The starting design was a 94-residue helical minibinder aimed at a response regulator receiver domain-containing protein from Leeuwenhoekiella. All structures and outcomes here came from a structure prediction model, and real binding may differ.

Target sequence: MEQEVFIIDDDKVICKVHQYLIAHVLKTVTSIFVDAAEALDVIQKNSFSKGYLIYLDINMPELNGWEFIKQLERLKNPERFVIILVTSSVDVADKWKASQFECVKGYVEKPLTKAKLINLNW

Starting design: DRERLRRLVRRFLRELREILRALERGEFKDPEEFEERVDRLVDKLTRSPVPDDEQLQAFMEVLQAMAFVLRAYKRGGSVEEVVKVGKRMLEDLE

Co-folded model of the target and the binder:
Amino acid sequence: MEQEVFIIDDDKVICKVHQYLIAHVLKTVTSIFVDAAEALDVIQKNSFSKGYLIYLDINMPELNGWEFIKQLERLKNPERFVIILVTSSVDVADKWKASQFECVKGYVEKPLTKAKLINLNW
Amino acid sequence: DRERLRRLVRRFLRELREILRALERGEFKDPEEFEERVDRLVDKLTRSPVPDDEQLQAFMEVLQAMAFVLRAYKRGGSVEEVVKVGKRMLEDLE
């Protein structure tokens, strides 16, 4: 399965910082989106056989991270999505909520580091 | 190689310090001009080659400082507050 790596955060500088780290650690091309709805549009127009590894912020205006995940789960072949939440939230309720989504494979508190990326085993 | 990495880091820190000084002096026409200047510095750093883990770690620390300064400003921090935070972060990275 061909896999795309998306970085979704409404803060453009955070996207660039995360892209710099993720691209170098994973040795892969990544795409950044400051608008989660745009990322969703791209996914919906692509082949249903394409997989996605998505580093996703929760707290975004308009289409927040939770709403984005719910939309992905309604798409065909939702098993193709691997979500790593990267967020400032330390709230236990947010960690519990994240665990309710099968596609969410990681929950990482900002700042993102190489050690945190390597410790994500999914 | 370590000396070269140290000079690169100091150059980026100096550029950030100059941006903070310009903000303190009211030299930006509007908030977007400050944000664009920080964004351009982030781009300059992220386009640099990263040959090893030591350089990656050092550059990530600088990039995180830049992101923190910009976020403080966007959250409505006063110029004085943003400059104070930025100067403290620069001292910590030296």

The binder lay with its second and third helices against the target helix bearing Val13, Lys16, Val17, Tyr20, Leu21 and His24. Binder residues Leu56, Phe59, Met60, Leu63 and Leu70 formed a largely hydrophobic strip along it. At the edges, binder Asp39 and Asp43 formed salt bridges with target Lys16, and binder Asp53 with target Lys114, while binder Gln64 hydrogen-bonded to the backbone of target Leu112. Each trial was built on the baseline, the best design up to that point.

## Trial 1: L63I

Leu63, in the binder's third helix, rested on the target's Val17 and Tyr20. Introducing L63I brought a large decline in predicted binding. Isoleucine kept Val17 but lost Tyr20. It has leucine's volume but branches closer to the backbone, which probably fitted this spot poorly.

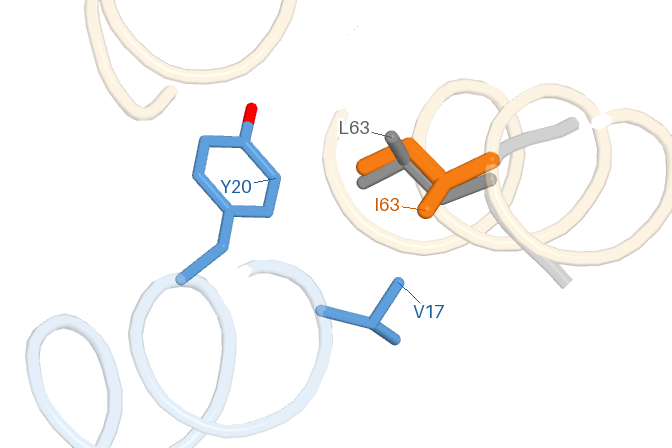
L63I beside target Val17 and Tyr20, with the old side chain gray, the new one orange and target residues blue. Dashes in these pictures mark polar contacts in a single prediction; the description keeps to bonds found in a majority of the models.

## Trial 2: F59W/L63A/L70A

These third-helix substitutions replaced Phe59, which lay against target Tyr20, Leu63, which met Val17 and Tyr20, and Leu70, which covered Val13. With them in place, the binder was predicted to underperform the baseline. Trp59 still met Tyr20, Ala63 reached only Val17, and Ala70 had no lasting contact. The alanines plausibly left hydrophobic surface uncovered, though no substitution was isolated.

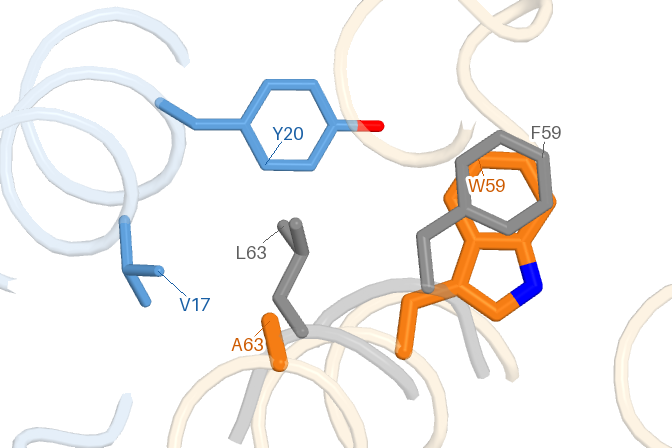
L63A and F59W with target Val17 and Tyr20.

## Trial 3: F68S

Phe68, also in the third helix, had no steady contact with the target. With F68S in place, predicted binding stayed about level, and the baseline was retained. Serine made no contact either, so the ring apparently contributed little in this pose.

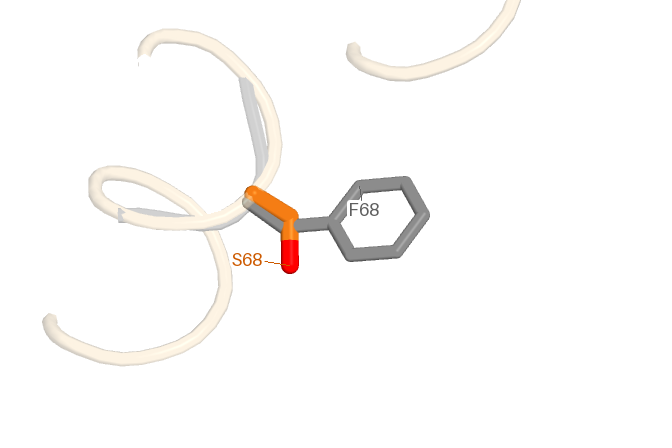
F68S, with no target residue near enough to be drawn.

## Trial 4: T46L/L63E/Q64N

Thr46, in the second helix, touched the target's Tyr20. Leu63 met Val17 and Tyr20, and Gln64 lay on Pro111 while bonding to the Leu112 backbone. The modelled interface for T46L/L63E/Q64N was far worse than the baseline's, and no reliable pose emerged. A carboxylate on hydrophobic surface at position 63 was a likely cause, but the shorter Asn64 or bulkier Leu46 could have contributed.

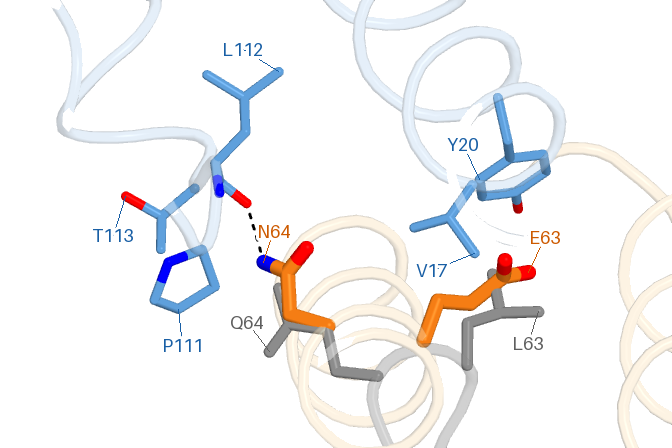
L63E and Q64N with target Val17, Tyr20, Pro111, Leu112 and Thr113.

## Trial 5: D39N/F59N/L70H

Asp39, in the second helix, paired with the target's Lys12 and Lys16, while Phe59 lay against Tyr20 and Leu70 against Val13. Grafting D39N/F59N/L70H onto the baseline improved its predicted grip, and this became the new baseline.

Asn39 traded its salt bridges for a hydrogen bond to Lys16. Asn59 and His70 preserved the old packing and added hydrogen bonds to Tyr20 and Asp11, respectively. Binder Arg71 also gained a salt bridge to Asp11. Side chains that both pack and hydrogen-bond seemed to suit these partly polar sites, although the credit could not be divided.

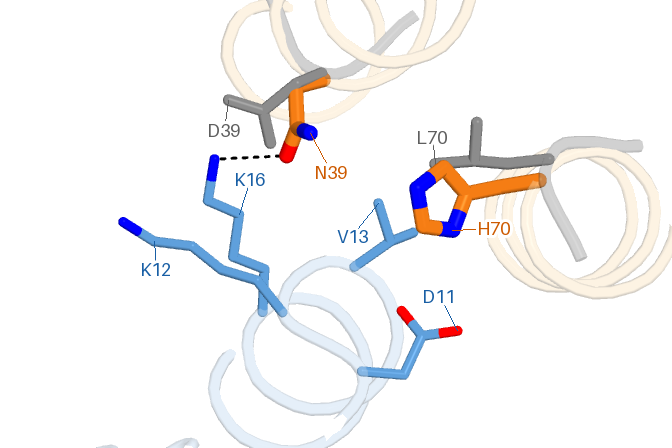
D39N and L70H with target Asp11, Lys12, Val13 and Lys16.

## Trial 6: R75K

Arg75, late in the third helix, made no lasting target contact. Introducing R75K gave no real shift in predicted binding, so arginine stayed. Lysine only grazed the target's Asp10, and a swap that preserved charge at the periphery presumably changed little.

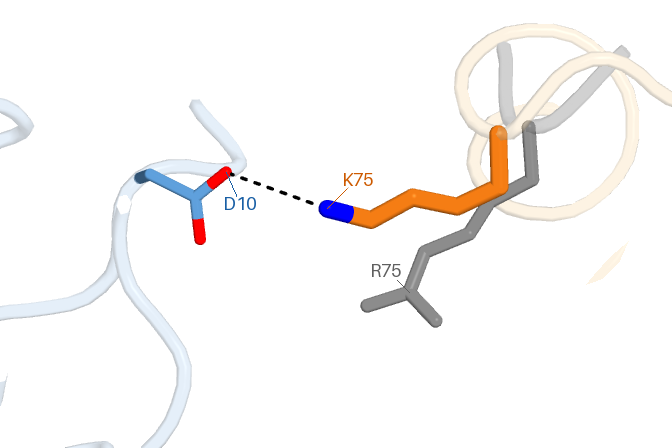
R75K near target Asp10.

## Trial 7: V42P

Val42, within the second helix, leaned on the target's Lys16. With V42P in place, the binder fell far short of the baseline in the prediction. Proline hardly reached Lys16, binder Asn39 exchanged its side-chain hydrogen bond there for a backbone one, and binder Arg71 lost target Asp11. Proline lacks the amide hydrogen that a helix needs, so it probably distorted this stretch.

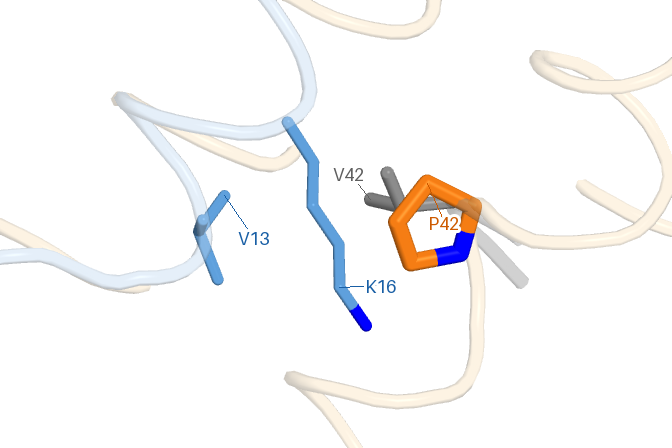
V42P with target Val13 and Lys16.

## Trial 8: H70L

His70 hydrogen-bonded to the target's Asp11 and rested on Val13, and H70L restored the starting residue. With it in place, predicted binding fell sharply, and the model found no dependable pose. Leucine cannot form that hydrogen bond, which may have anchored this end of the helix. Since the starting design had docked with Leu70, the need for histidine apparently depended on Asn39, Asn59 or both.

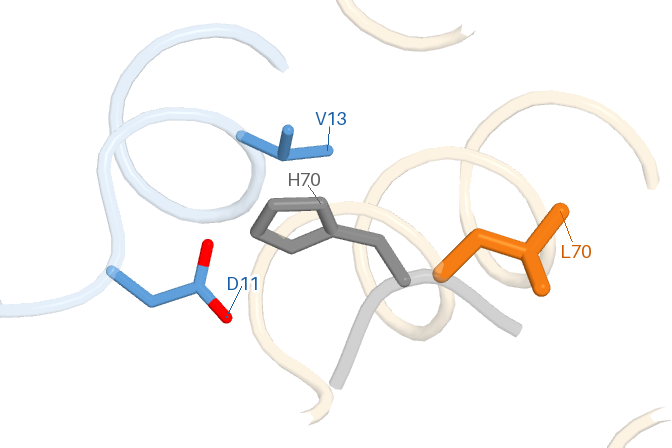
H70L laid onto the earlier design's pose, with target Asp11 and Val13.

## Trial 9: M60I

Met60, in the third helix, spanned the target's Val17, Tyr20 and Leu21. The modelled interface for M60I was worse than the baseline's. Isoleucine no longer reached Val17, and binder Val50 came away from target Tyr20 and His24. Methionine's long, flexible chain probably followed this surface better than a short, branched one.

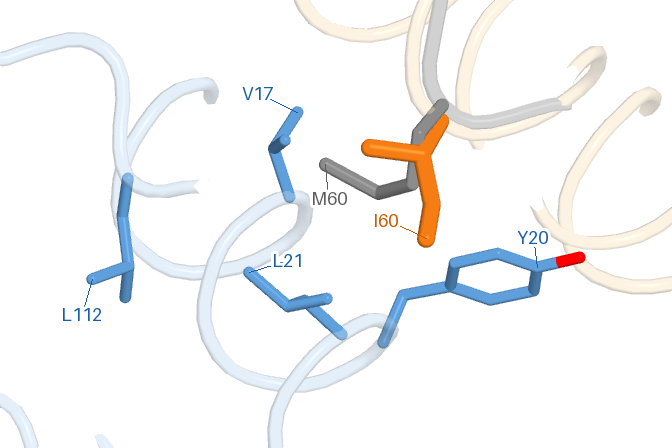
M60I with target Val17, Tyr20, Leu21 and Leu112.

## Trial 10: D43G/D53S/L56Y

Asp43 and Asp53 formed salt bridges with the target's Lys16 and Lys114, and Leu56 sat against Tyr20 and His24. Grafting D43G/D53S/L56Y onto the baseline greatly loosened its predicted grip. Both bridges vanished, though Tyr56 kept leucine's partners. Binder Met60 also lost target Val17, and binder Gln64 lost Pro111. The missing charges, a helix-weakening glycine and the larger ring could each have played a part.

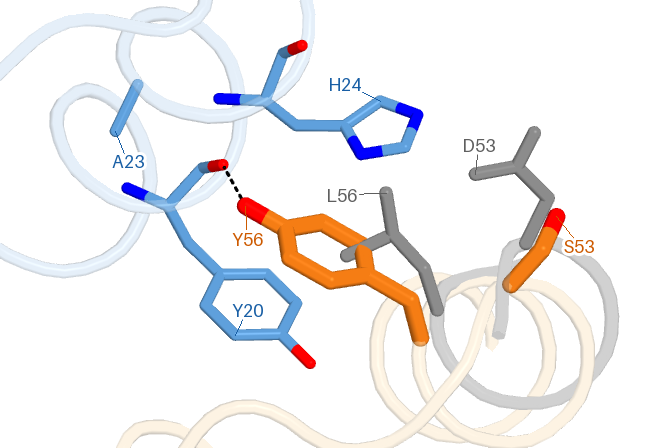
L56Y and D53S with target Tyr20, Ala23 and His24, the old binder laid onto the new pose.

## Trial 11: R71V

Arg71, in the third helix, formed a salt bridge with the target's Asp11 but sat near the like charge of Lys110. Introducing R71V brought a large improvement in predicted binding, and the variant became the baseline.

Valine settled against Lys110 and Pro111, and the pose shifted. Binder Asn39 gained target Val13, binder Val42 gained Val17, and binder Gln57 hydrogen-bonded to Lys114 as the Asp53 bridge broke. Binder Val50 drew back from Tyr20 and His24. Removing the repulsion and placing a compact nonpolar group against this target loop apparently outweighed the lost salt bridges.

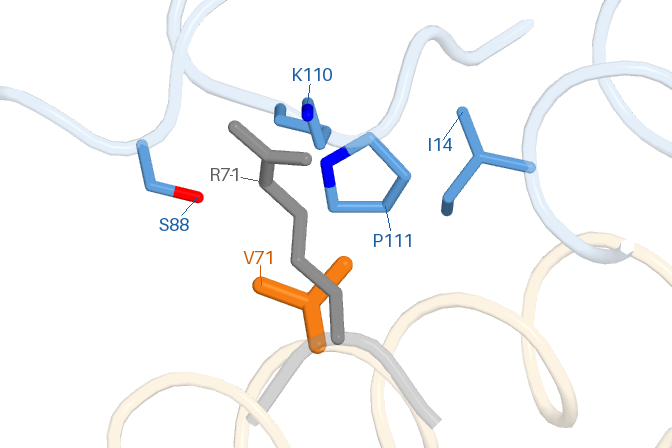
R71V with target Ile14, Ser88, Lys110 and Pro111, the old binder laid onto the new pose.

## Trial 12: V50K

Val50, in the loop between the second and third helices, now only brushed the target's Tyr20. With V50K in place, the binder was predicted to underperform the baseline badly. Lysine just grazed His24. Binder Val42, Gln57 and Gln64 lost target Val17, Lys114 and Leu21, respectively, although the Asp53 bridge returned. The slight contacts at position 50 did not explain so large a loss.

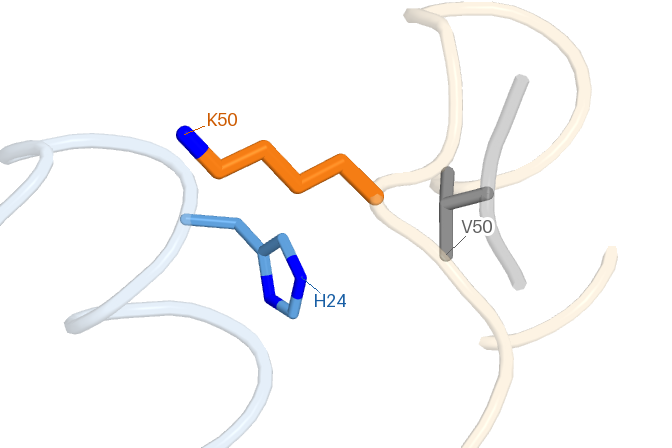
V50K near target His24, the old binder laid onto the new pose.

## Trial 13: V42M/L45Y/F68L

Val42 met the target's Lys16 and Val17, Leu45 skimmed Tyr20, and Phe68 now lay on Pro111 and Thr113. With V42M/L45Y/F68L in place, predicted binding fell steeply. The pose moved, and Met42 added Val13, but Tyr45 and Leu68 held no steady contact. Binder Asn39 and Gln57 lost their hydrogen bonds to the target. Added bulk on the second helix, loss of the ring at 68, or both may have unseated the binder.

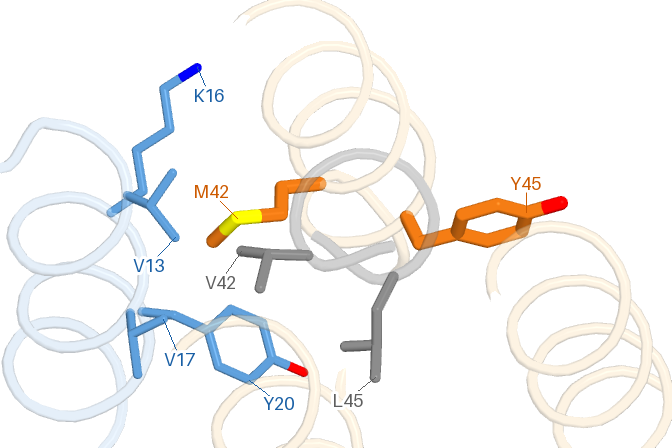
V42M and L45Y with target Val13, Lys16, Val17 and Tyr20.

## Trial 14: R10E/E61D/Y73H

Arg10, in the binder's first helix, and Glu61 and Tyr73, in its third, all lacked steady target contacts. The modelled interface for R10E/E61D/Y73H was about equal to that of the baseline, which was retained. The replacements also stayed clear of the target, which probably explained why even a charge reversal was tolerated.

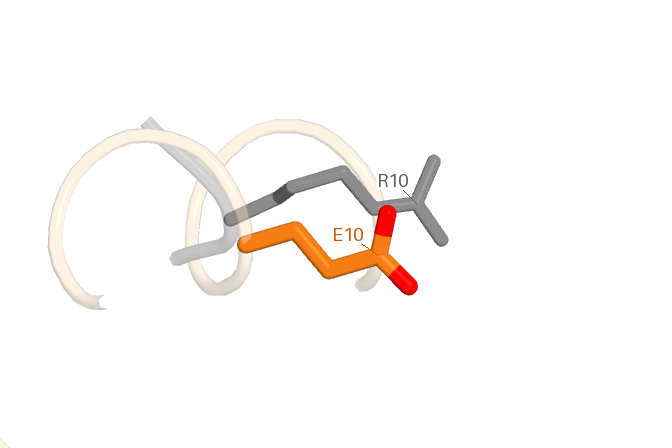
R10E, with no target residue close enough to be drawn.

## Trial 15: L56E/L63R/K74E

Leu56 rested on the target's Tyr20 and His24, Leu63 on Val17 and Tyr20, and Lys74 lightly touched Asp11. Grafting L56E/L63R/K74E onto the baseline severely weakened its predicted grip, leaving no trustworthy pose. Two charges in the hydrophobic strip would be costly to bury, and Glu74 may have repelled Asp11, but these effects were not separated.

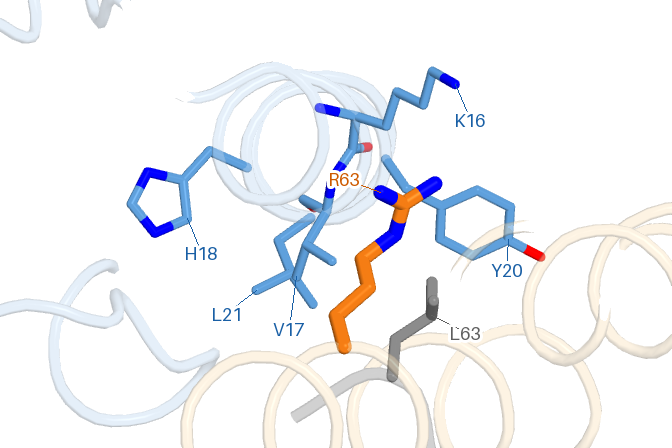
L63R laid onto the earlier design's pose, with target Lys16, Val17, His18, Tyr20 and Leu21.

## Trial 16: R75K

In the current baseline, Arg75 formed a salt bridge with the target's Glu109. Introducing R75K here left predicted binding essentially unchanged, and arginine was again retained. Lysine preserved the bridge and also touched target Ser88, suggesting that either positive side chain could serve.

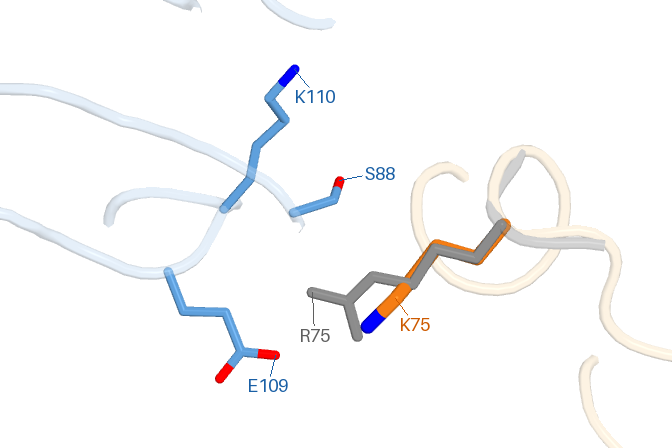
R75K with target Ser88, Glu109 and Lys110.

## Trial 17: A67I

Ala67, in the third helix, nestled against the target's Val17 and Pro111. With A67I in place, the binder was predicted to underperform the baseline. Isoleucine kept only Val17, while binder Val42 lost target Lys16 and Val17, and binder Asn39 lost Val13. The larger side chain probably propped apart surfaces that alanine had allowed to close.

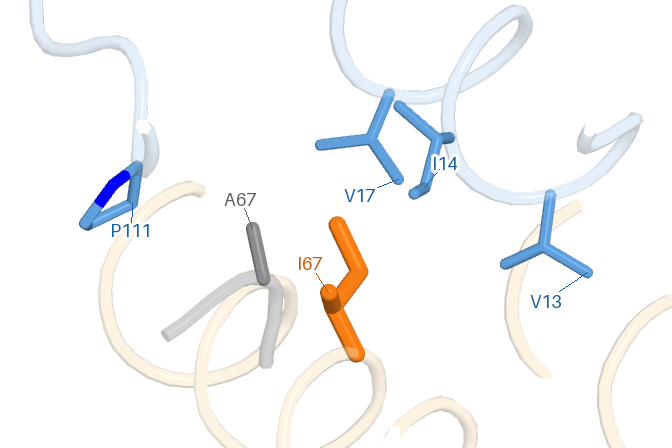
A67I with target Val13, Ile14, Val17 and Pro111.

## The final design

The best design came from trial 11 and carried D39N/F59N/L70H/R71V. It had a confidently modelled interface and was predicted to bind far better than the start.

Final sequence: DRERLRRLVRRFLRELREILRALERGEFKDPEEFEERVNRLVDKLTRSPVPDDEQLQANMEVLQAMAFVHVAYKRGGSVEEVVKVGKRMLEDLE

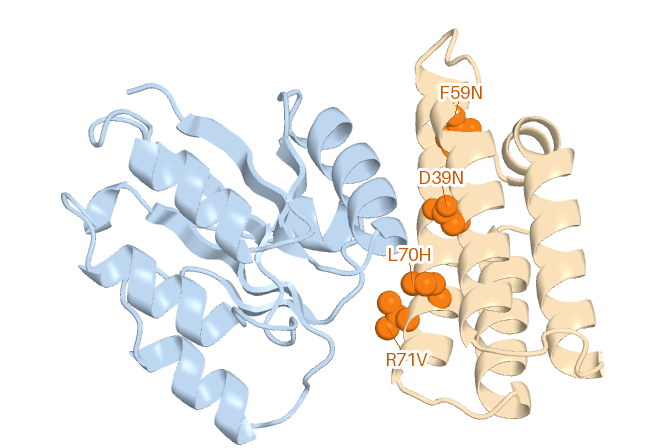
The final complex, with the target pale blue, the binder pale orange and side chains that differ from the start as orange spheres.

## What this target wants

The predictions favored a closely fitted hydrophobic center over the target's Val17, Tyr20 and Leu21, supplied by binder Leu56, Met60, Leu63 and Ala67. Shape mattered, since isoleucine lowered predicted binding at 60, 63 and 67, and every variant with a charge at 63 lost its reliable pose.

Around that center, they favored polar partners: binder His70 for target Asp11, Asn59 for Tyr20, Asn39 and Asp43 for Lys16, and Gln57 and Gln64 for Lys114. Of these, only His70 was tested alone. Beside the target's Lys110 and Pro111, they preferred a small nonpolar residue at 71 to arginine, with binder Phe68 covering Pro111 and Thr113. Arginine and lysine at 75 paired about equally well with target Glu109.

The predictions argued against proline at 42, lysine at loop position 50, extra bulk at 67 and charge in the hydrophobic strip. Positions clear of the target tolerated change, but which positions those were depended on the pose.